# Reading a minibinder interface through its side chains

The target is a bacterial DUF1844 domain-containing protein.

Target sequence: MEAPEKASQEEPREKKTAASAGLPEISFSAFVISLSTQALMHLGEIANPLSGKVETDIPVAKQLIDIIGVLREKTRGNLDSGEEKLMDDVLFDLRMRYVEAVKKK

Starting binder sequence: GPVEVTREYIEEFLQSRSGASIAAIYFLGLILAQAAIAGEVSEEEAEEIEELIEEIIEYYEELKEEDPDRRDLAQEFIDTFRSLLEQIRRRRAQ

A model of the two together, with the target as the first chain:
Amino acid sequence: MEAPEKASQEEPREKKTAASAGLPEISFSAFVISLSTQALMHLGEIANPLSGKVETDIPVAKQLIDIIGVLREKTRGNLDSGEEKLMDDVLFDLRMRYVEAVKKK
Amino acid sequence: GPVEVTREYIEEFLQSRSGASIAAIYFLGLILAQAAIAGEVSEEEAEEIEELIEEIIEYYEELKEEDPDRRDLAQEFIDTFRSLLEQIRRRRAQ
């Protein structure tokens, strides 16, 4: 009468659960995209997709744009060309939109 | 509702190549796709989202061809939305 030995190993960390959860992995670009879109929401350019309501808050938008600017400087020399292009394009566009939003107020 | 309002914003951003528009399309498209995959929208809304995701893929295909500096990023976005599209189709087929 012999019982098979049970493996008692720590559980392996697997990344395949991301496919079942539907969430992509975090990347620097995804982080910048999230900040950029939040800035647009606070500029009043889009509604919050969860509430369906426009939640304008110009001071918060400026803060988010400034945060992206700090990130741009702190990452200088450490971004690939796509990340660098994205950050520069996003900052340029958001800063222009911020100026327009302030002028209309 | 929120799906229709978000779709309208995406449709407007699809007409632009500005940095904030490129980013917003990805973020909002991802939210809508995930809602459809999770079954959190009506069947009519899921169909509209599927069609919109196809438009988003075409947008990033165009971006990839237009700008060499964005090629790898655009391809990553295309691959992401193609995977999401397949998941939406599987969800709708039950």

All structures and binding effects here come from evaluating computer-modelled interfaces, not from measurement.

## 1. p.Gln34Ser and p.Phe77Tyr

Binder Gln34, in helix 2, rests against target Leu23, and binder Phe77, in helix 4, against target Ile33. Together, p.Gln34Ser and p.Phe77Tyr are expected to lower affinity sharply from the baseline, our starting design.

The shorter serine only grazes Leu23, while tyrosine keeps the Ile33 contact. Lost packing or a poorly accommodated hydroxyl could be responsible, but this design cannot separate them.

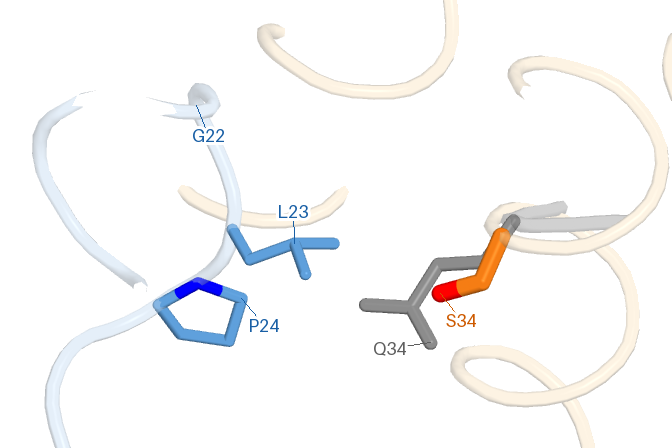
The p.Gln34Ser site beside target Gly22, Leu23 and Pro24, with the old side chain gray, the new one orange and target residues blue. Only one of the repeated predictions is pictured each time, with dashes for its possible hydrogen bonds; the text follows the consensus of the predictions, so the two can differ.

## 2. p.Phe77Leu

Here only binder Phe77, the neighbor of target Ile33, changes. For this binder, p.Phe77Leu is predicted to hinder binding severely.

The variant cannot be placed reliably on the target. Leucine is still hydrophobic, so the size and flat shape of phenylalanine probably matter.

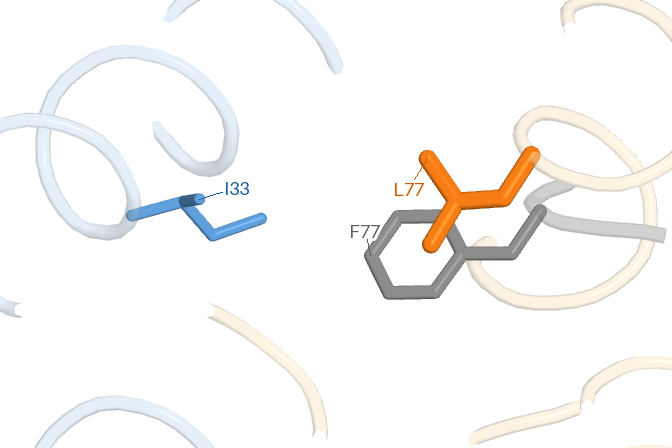
The p.Phe77Leu site with target Ile33.

## 3. p.Asp67Gln

Binder Asp67 lies in a loop, just within reach of target Lys85. If p.Asp67Gln is made, the binder is predicted to bind worse.

Glutamine stays marginal, and binder Asp69 gains a salt bridge to Lys85. Farther away, binder Ser18 and Ala20 lose packing against target Asp93 and Leu94, respectively. Those losses, or the removal of negative charge near a lysine, may outweigh the new bridge.

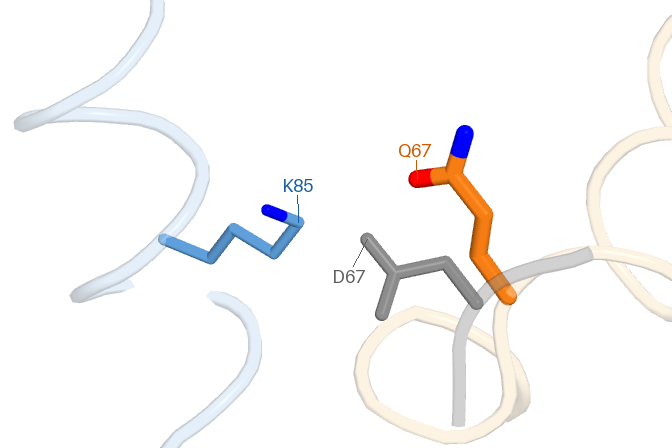
The p.Asp67Gln site with target Lys85.

## 4. p.Pro2Trp

Binder Pro2, at the start of helix 1, brushes target Pro49 and Leu50. If the binder undergoes p.Pro2Trp, the complex is expected to form less readily.

Despite its bulk, tryptophan only skims Pro49 and no longer reaches Leu50. A compact proline, which suits the start of a helix, may fit better beside this target loop.

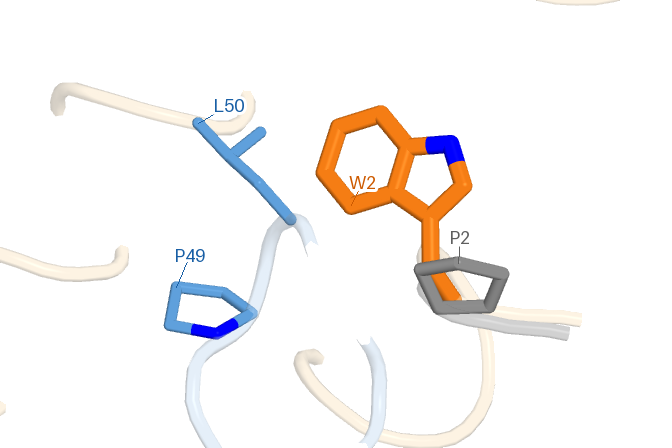
The p.Pro2Trp site with target Pro49 and Leu50.

## 5. p.Tyr9Asp and p.Asp69Gly

Binder Tyr9, in helix 1, lies against target Ile46 and Ala47 and hydrogen-bonds to the Ala47 backbone. Binder Asp69, in helix 4, contacts target Lys85. The variant with p.Tyr9Asp and p.Asp69Gly is predicted to gain substantial affinity and becomes the baseline.

Asp9 retains the Ile46 contact and the hydrogen bond, whereas Gly69 hardly reaches Lys85. Binder Pro2 now nestles against target Leu50, Ser51 and Gly52, although binder Leu73 loses target Leu86. A smaller residue 9 may let helix 1 settle closer to the loop, but neither replacement can be credited separately.

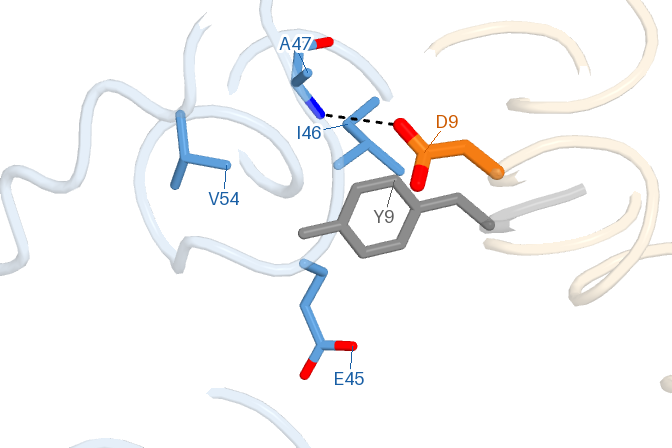
The p.Tyr9Asp site with target Glu45, Ile46, Ala47 and Val54.

## 6. p.Phe27Tyr

Binder Phe27, in helix 2, covers Ile33, Ser34 and Thr37 on a target helix. The predicted outcome of p.Phe27Tyr is improved engagement, and the replacement joins the baseline.

Tyrosine keeps all these contacts, and binder Leu73 regains target Leu86. A ring with a polar tip plausibly suits this mixture of hydrophobic and hydroxyl-bearing residues, though no new hydrogen bond to the target appears.

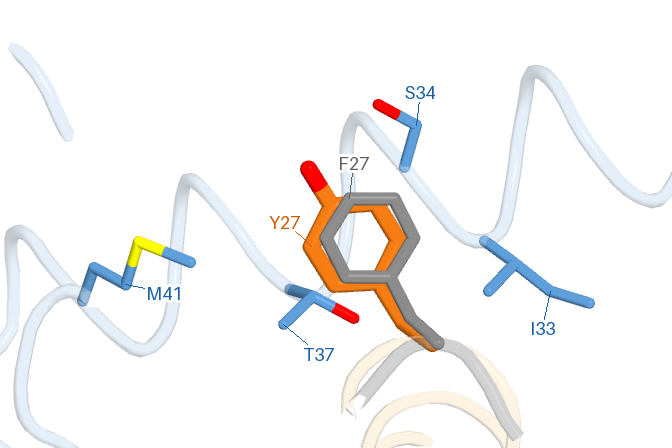
The p.Phe27Tyr site with target Ile33, Ser34, Thr37 and Met41.

## 7. p.Leu28Ile and p.Phe77Leu

Binder Leu28, in helix 2, meets target Thr37, Ile46 and Pro49, while binder Phe77 still adjoins target Ile33. Combining p.Leu28Ile and p.Phe77Leu is expected to lower affinity greatly.

No dependable bound arrangement emerges. Since p.Phe77Leu alone did the same in an earlier background, this design says little about isoleucine at position 28.

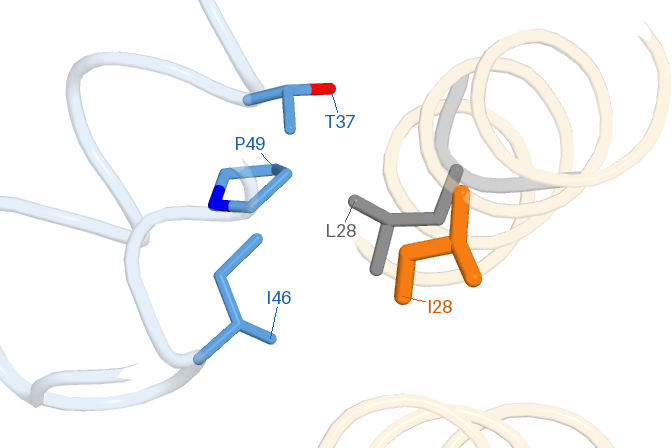
The p.Leu28Ile site with target Thr37, Ile46 and Pro49.

## 8. p.Ala23Asp and p.Leu73Phe

Binder Ala23, in helix 2, sits against target Ile33, and binder Leu73, in helix 4, against target Leu86. For this binder, p.Ala23Asp with p.Leu73Phe is predicted to hinder binding strongly.

The variant's position on the target is uncertain. Burying a charge beside Ile33 would be costly, and phenylalanine could crowd Leu86; either or both may contribute.

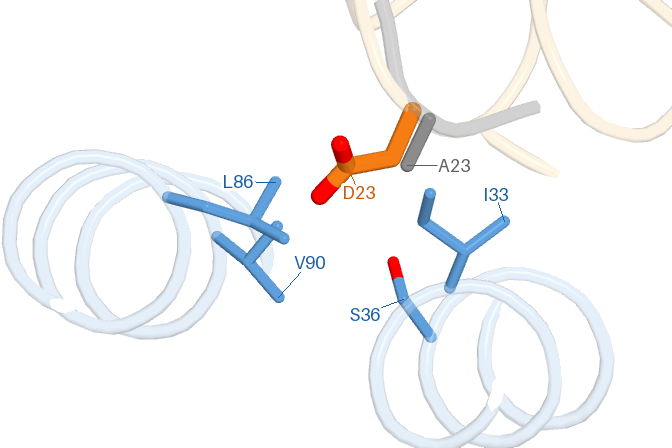
The p.Ala23Asp site, overlaid on the earlier design's pose, with target Ile33, Ser36, Leu86 and Val90.

## 9. p.Leu28Tyr

Binder Leu28 spans target helix residue Thr37 and loop residues Ile46 and Pro49. If p.Leu28Tyr is made, the binder is predicted to bind much worse.

Tyrosine retains those neighbors and adds a hydrogen bond to the backbone of target Ala47, so the contacts do not explain the loss. The larger ring may strain a space suited to leucine.

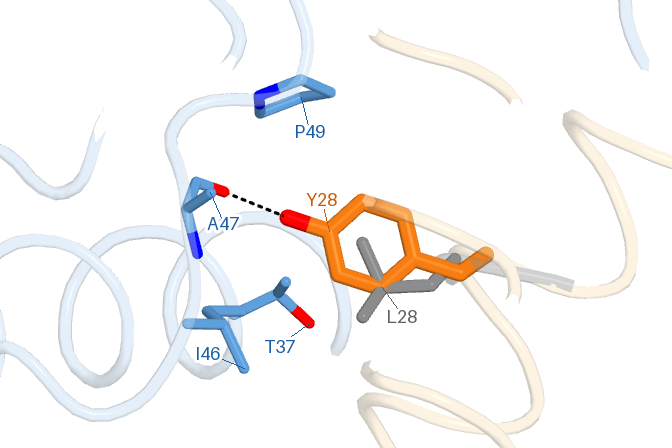
The p.Leu28Tyr site with target Thr37, Ile46, Ala47 and Pro49.

## 10. p.Leu73Ala and p.Phe77Arg

Binder Leu73 and Phe77, a turn apart on helix 4, contact target Leu86 and Ile33, respectively. If the binder undergoes p.Leu73Ala and p.Phe77Arg, the complex is expected to form far less readily.

Modelling yields no trustworthy placement. Alanine removes hydrophobic surface and arginine brings charge toward Ile33, so both are plausible causes. Every design so far lacking Phe77 has fared much worse in the predictions.

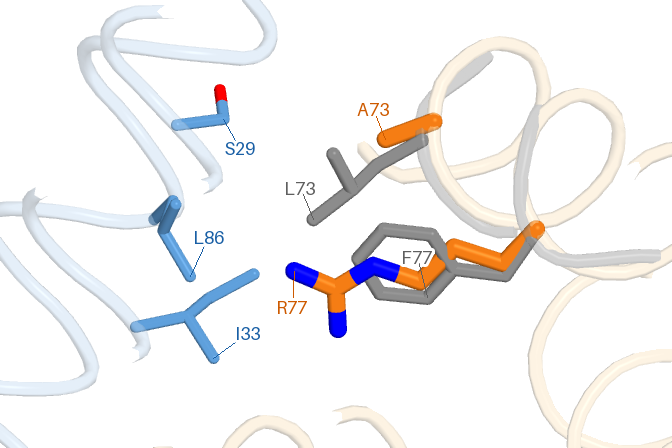
The p.Leu73Ala and p.Phe77Arg sites, overlaid on the earlier design's pose, with target Ser29, Ile33 and Leu86.

## 11. p.Leu28Ile

Binder Leu28, bordered by target Thr37, Ile46 and Pro49, now changes to its isomer with no accompanying replacement. The p.Leu28Ile variant is predicted to lose much of its affinity.

Of those neighbors, isoleucine keeps only Ile46, and binder Pro2 loses target Leu50. Isoleucine branches nearer the backbone than leucine does. Together with the tyrosine result, this suggests a site that selects for shape as well as hydrophobicity.

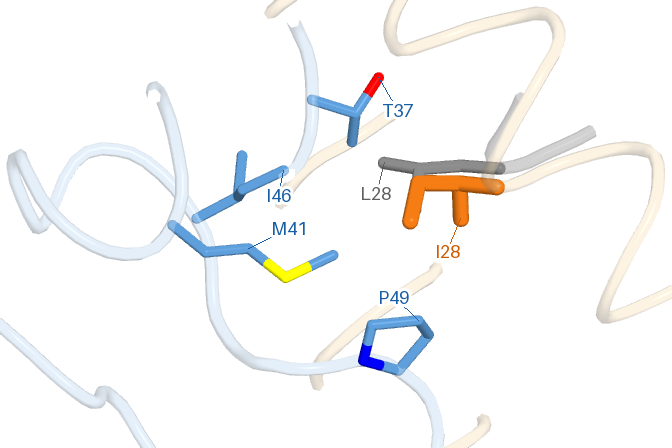
The p.Leu28Ile site with target Thr37, Met41, Ile46 and Pro49.

## 12. p.Ser18Thr

Binder loop residue Ser18 lies against target Asp93 and hydrogen-bonds to both it and target Arg97. The predicted outcome of p.Ser18Thr is essentially no change in engagement, so the baseline keeps serine.

Threonine preserves these interactions, and binder Thr80 gains a contact with target Pro24. The shared hydroxyl is probably what counts, with the extra methyl tolerated.

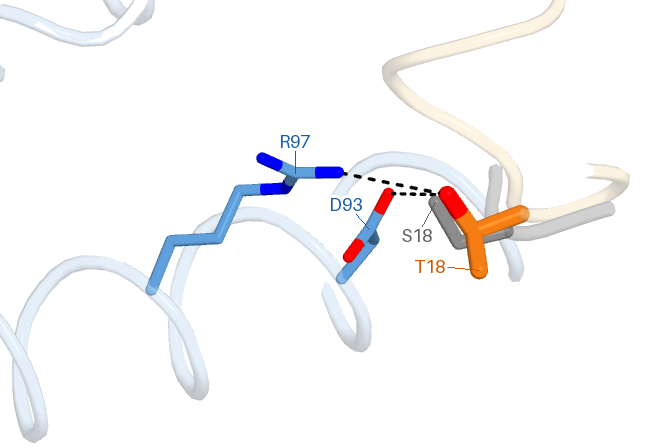
The p.Ser18Thr site with target Asp93 and Arg97.

## 13. p.Ala24Thr

Binder Ala24, in helix 2, lightly touches target Thr37 and Leu40. The replacement p.Ala24Thr is expected to lower affinity.

Threonine presses against target Leu40 and Ile46. However, binder Ser18 and Ser21 lose hydrogen bonds to target Arg97, and binder Ala20 loses target Leu94. The added bulk may prop the helix away from these partners.

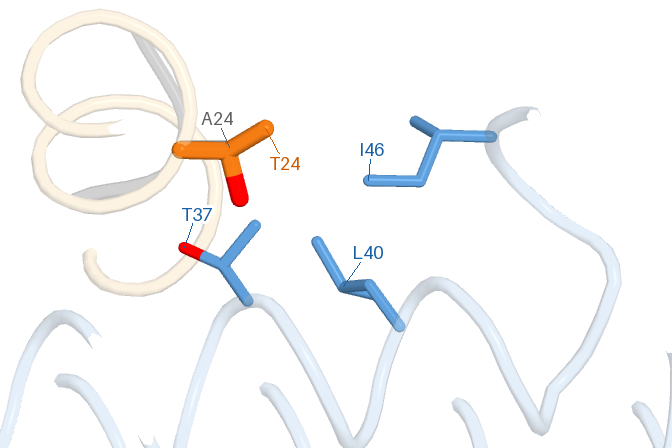
The p.Ala24Thr site with target Thr37, Leu40 and Ile46.

## 14. p.Thr6Ile

Binder Thr6, in helix 1, makes glancing contact with target Pro49. For this binder, p.Thr6Ile is predicted to hinder binding.

Isoleucine engages Pro49 no more closely, while binder Pro2 loses target Leu50, Ser51 and Gly52. The larger side chain may shift the start of the helix off that loop.

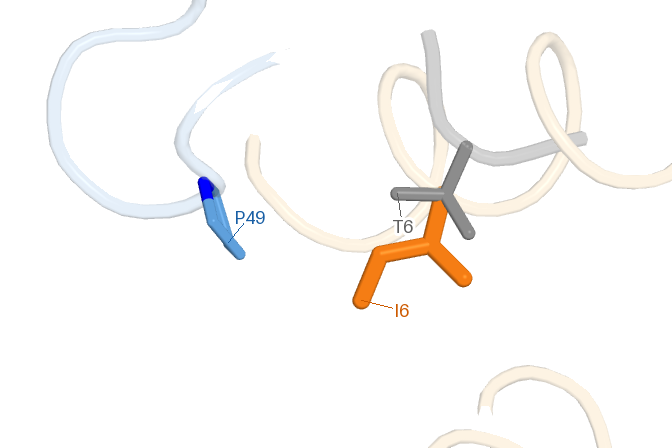
The p.Thr6Ile site with target Pro49.

## 15. p.Phe13Leu

Binder Phe13, in helix 1, leans on target Leu40 and Ile46. If p.Phe13Leu is made, the binder is predicted to bind better, and this design becomes the baseline.

Leucine keeps only Ile46. Binder Val5 gains target Gly52, while binder Leu28 loses Ile46. These contacts do not clearly explain the gain, though a smaller hydrophobic residue may seat helix 1 more comfortably.

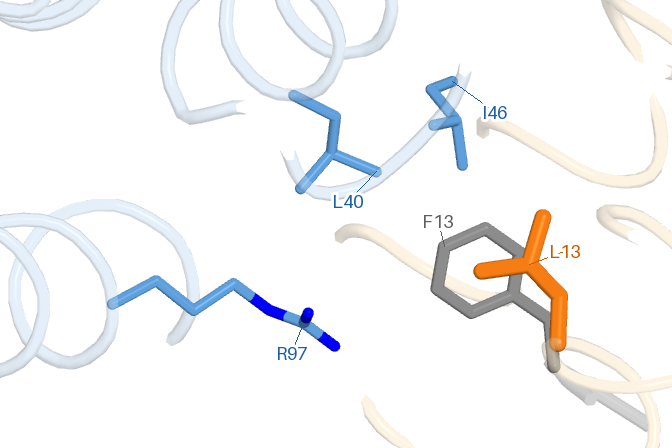
The p.Phe13Leu site with target Leu40, Ile46 and Arg97.

## 16. p.Tyr26Leu and p.Gln87Trp

Binder Tyr26, in helix 2, flanks target Ile33, and binder Gln87, in helix 4, just reaches target Gly22. If the binder undergoes p.Tyr26Leu and p.Gln87Trp, the complex is expected to form much less readily, so the baseline stands.

The bound geometry is unreliable. Losing a ring beside Ile33 recalls p.Phe77Leu, but a bulky tryptophan near Gly22 could equally be responsible.

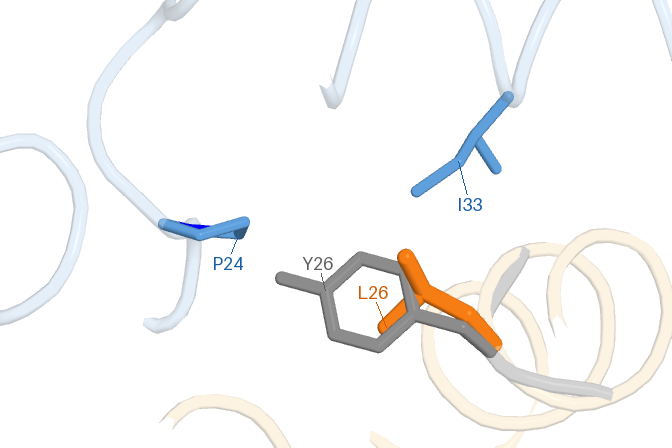
The p.Tyr26Leu site, overlaid on the earlier design's pose, with target Pro24 and Ile33.

## What this target wants from a binder

The best design is design 15, carrying p.Tyr9Asp, p.Phe13Leu, p.Phe27Tyr and p.Asp69Gly. It is predicted to bind far better than the starting binder, through a confidently modelled interface.

Final binder sequence: GPVEVTREDIEELLQSRSGASIAAIYYLGLILAQAAIAGEVSEEEAEEIEELIEEIIEYYEELKEEDPGRRDLAQEFIDTFRSLLEQIRRRRAQ

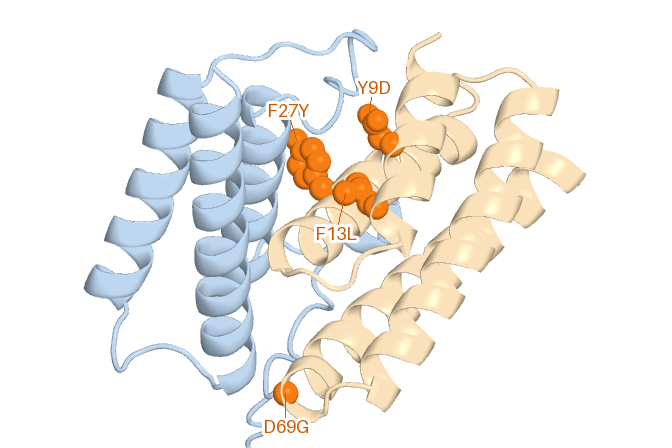
The final complex, with the target pale blue, the binder pale orange and side chains that differ from the start as orange spheres.

The predictions favor a largely aromatic cover for target Ile33, supplied by binder Tyr26, Tyr27 and Phe77 alongside the small Ala23. Single replacements support phenylalanine over leucine at 77 and tyrosine over phenylalanine at 27. The evidence at 23 and 26 comes only from paired changes.

Along the target loop from Ile46 to Gly52, they favor modest side chains on the binder: Pro2, Val5, Thr6, Leu13 and especially Leu28. Binder Asp9, introduced together with Gly69, holds the hydrogen bond to the target's Ala47 backbone.

Near target Asp93 and Arg97, the favored arrangement uses binder hydroxyls at 18 and 21, with small alanines at 20 and 24. Binder Asp67 and Arg70 add salt bridges to target Lys85 and Asp89, respectively.

The predictions discourage extra bulk at binder positions 2, 6 and 24, reshaping Leu28, neutralizing Asp67 and, more tentatively, placing charge beside target Ile33. They favor preserving the fit of the whole interface over adding any one local contact.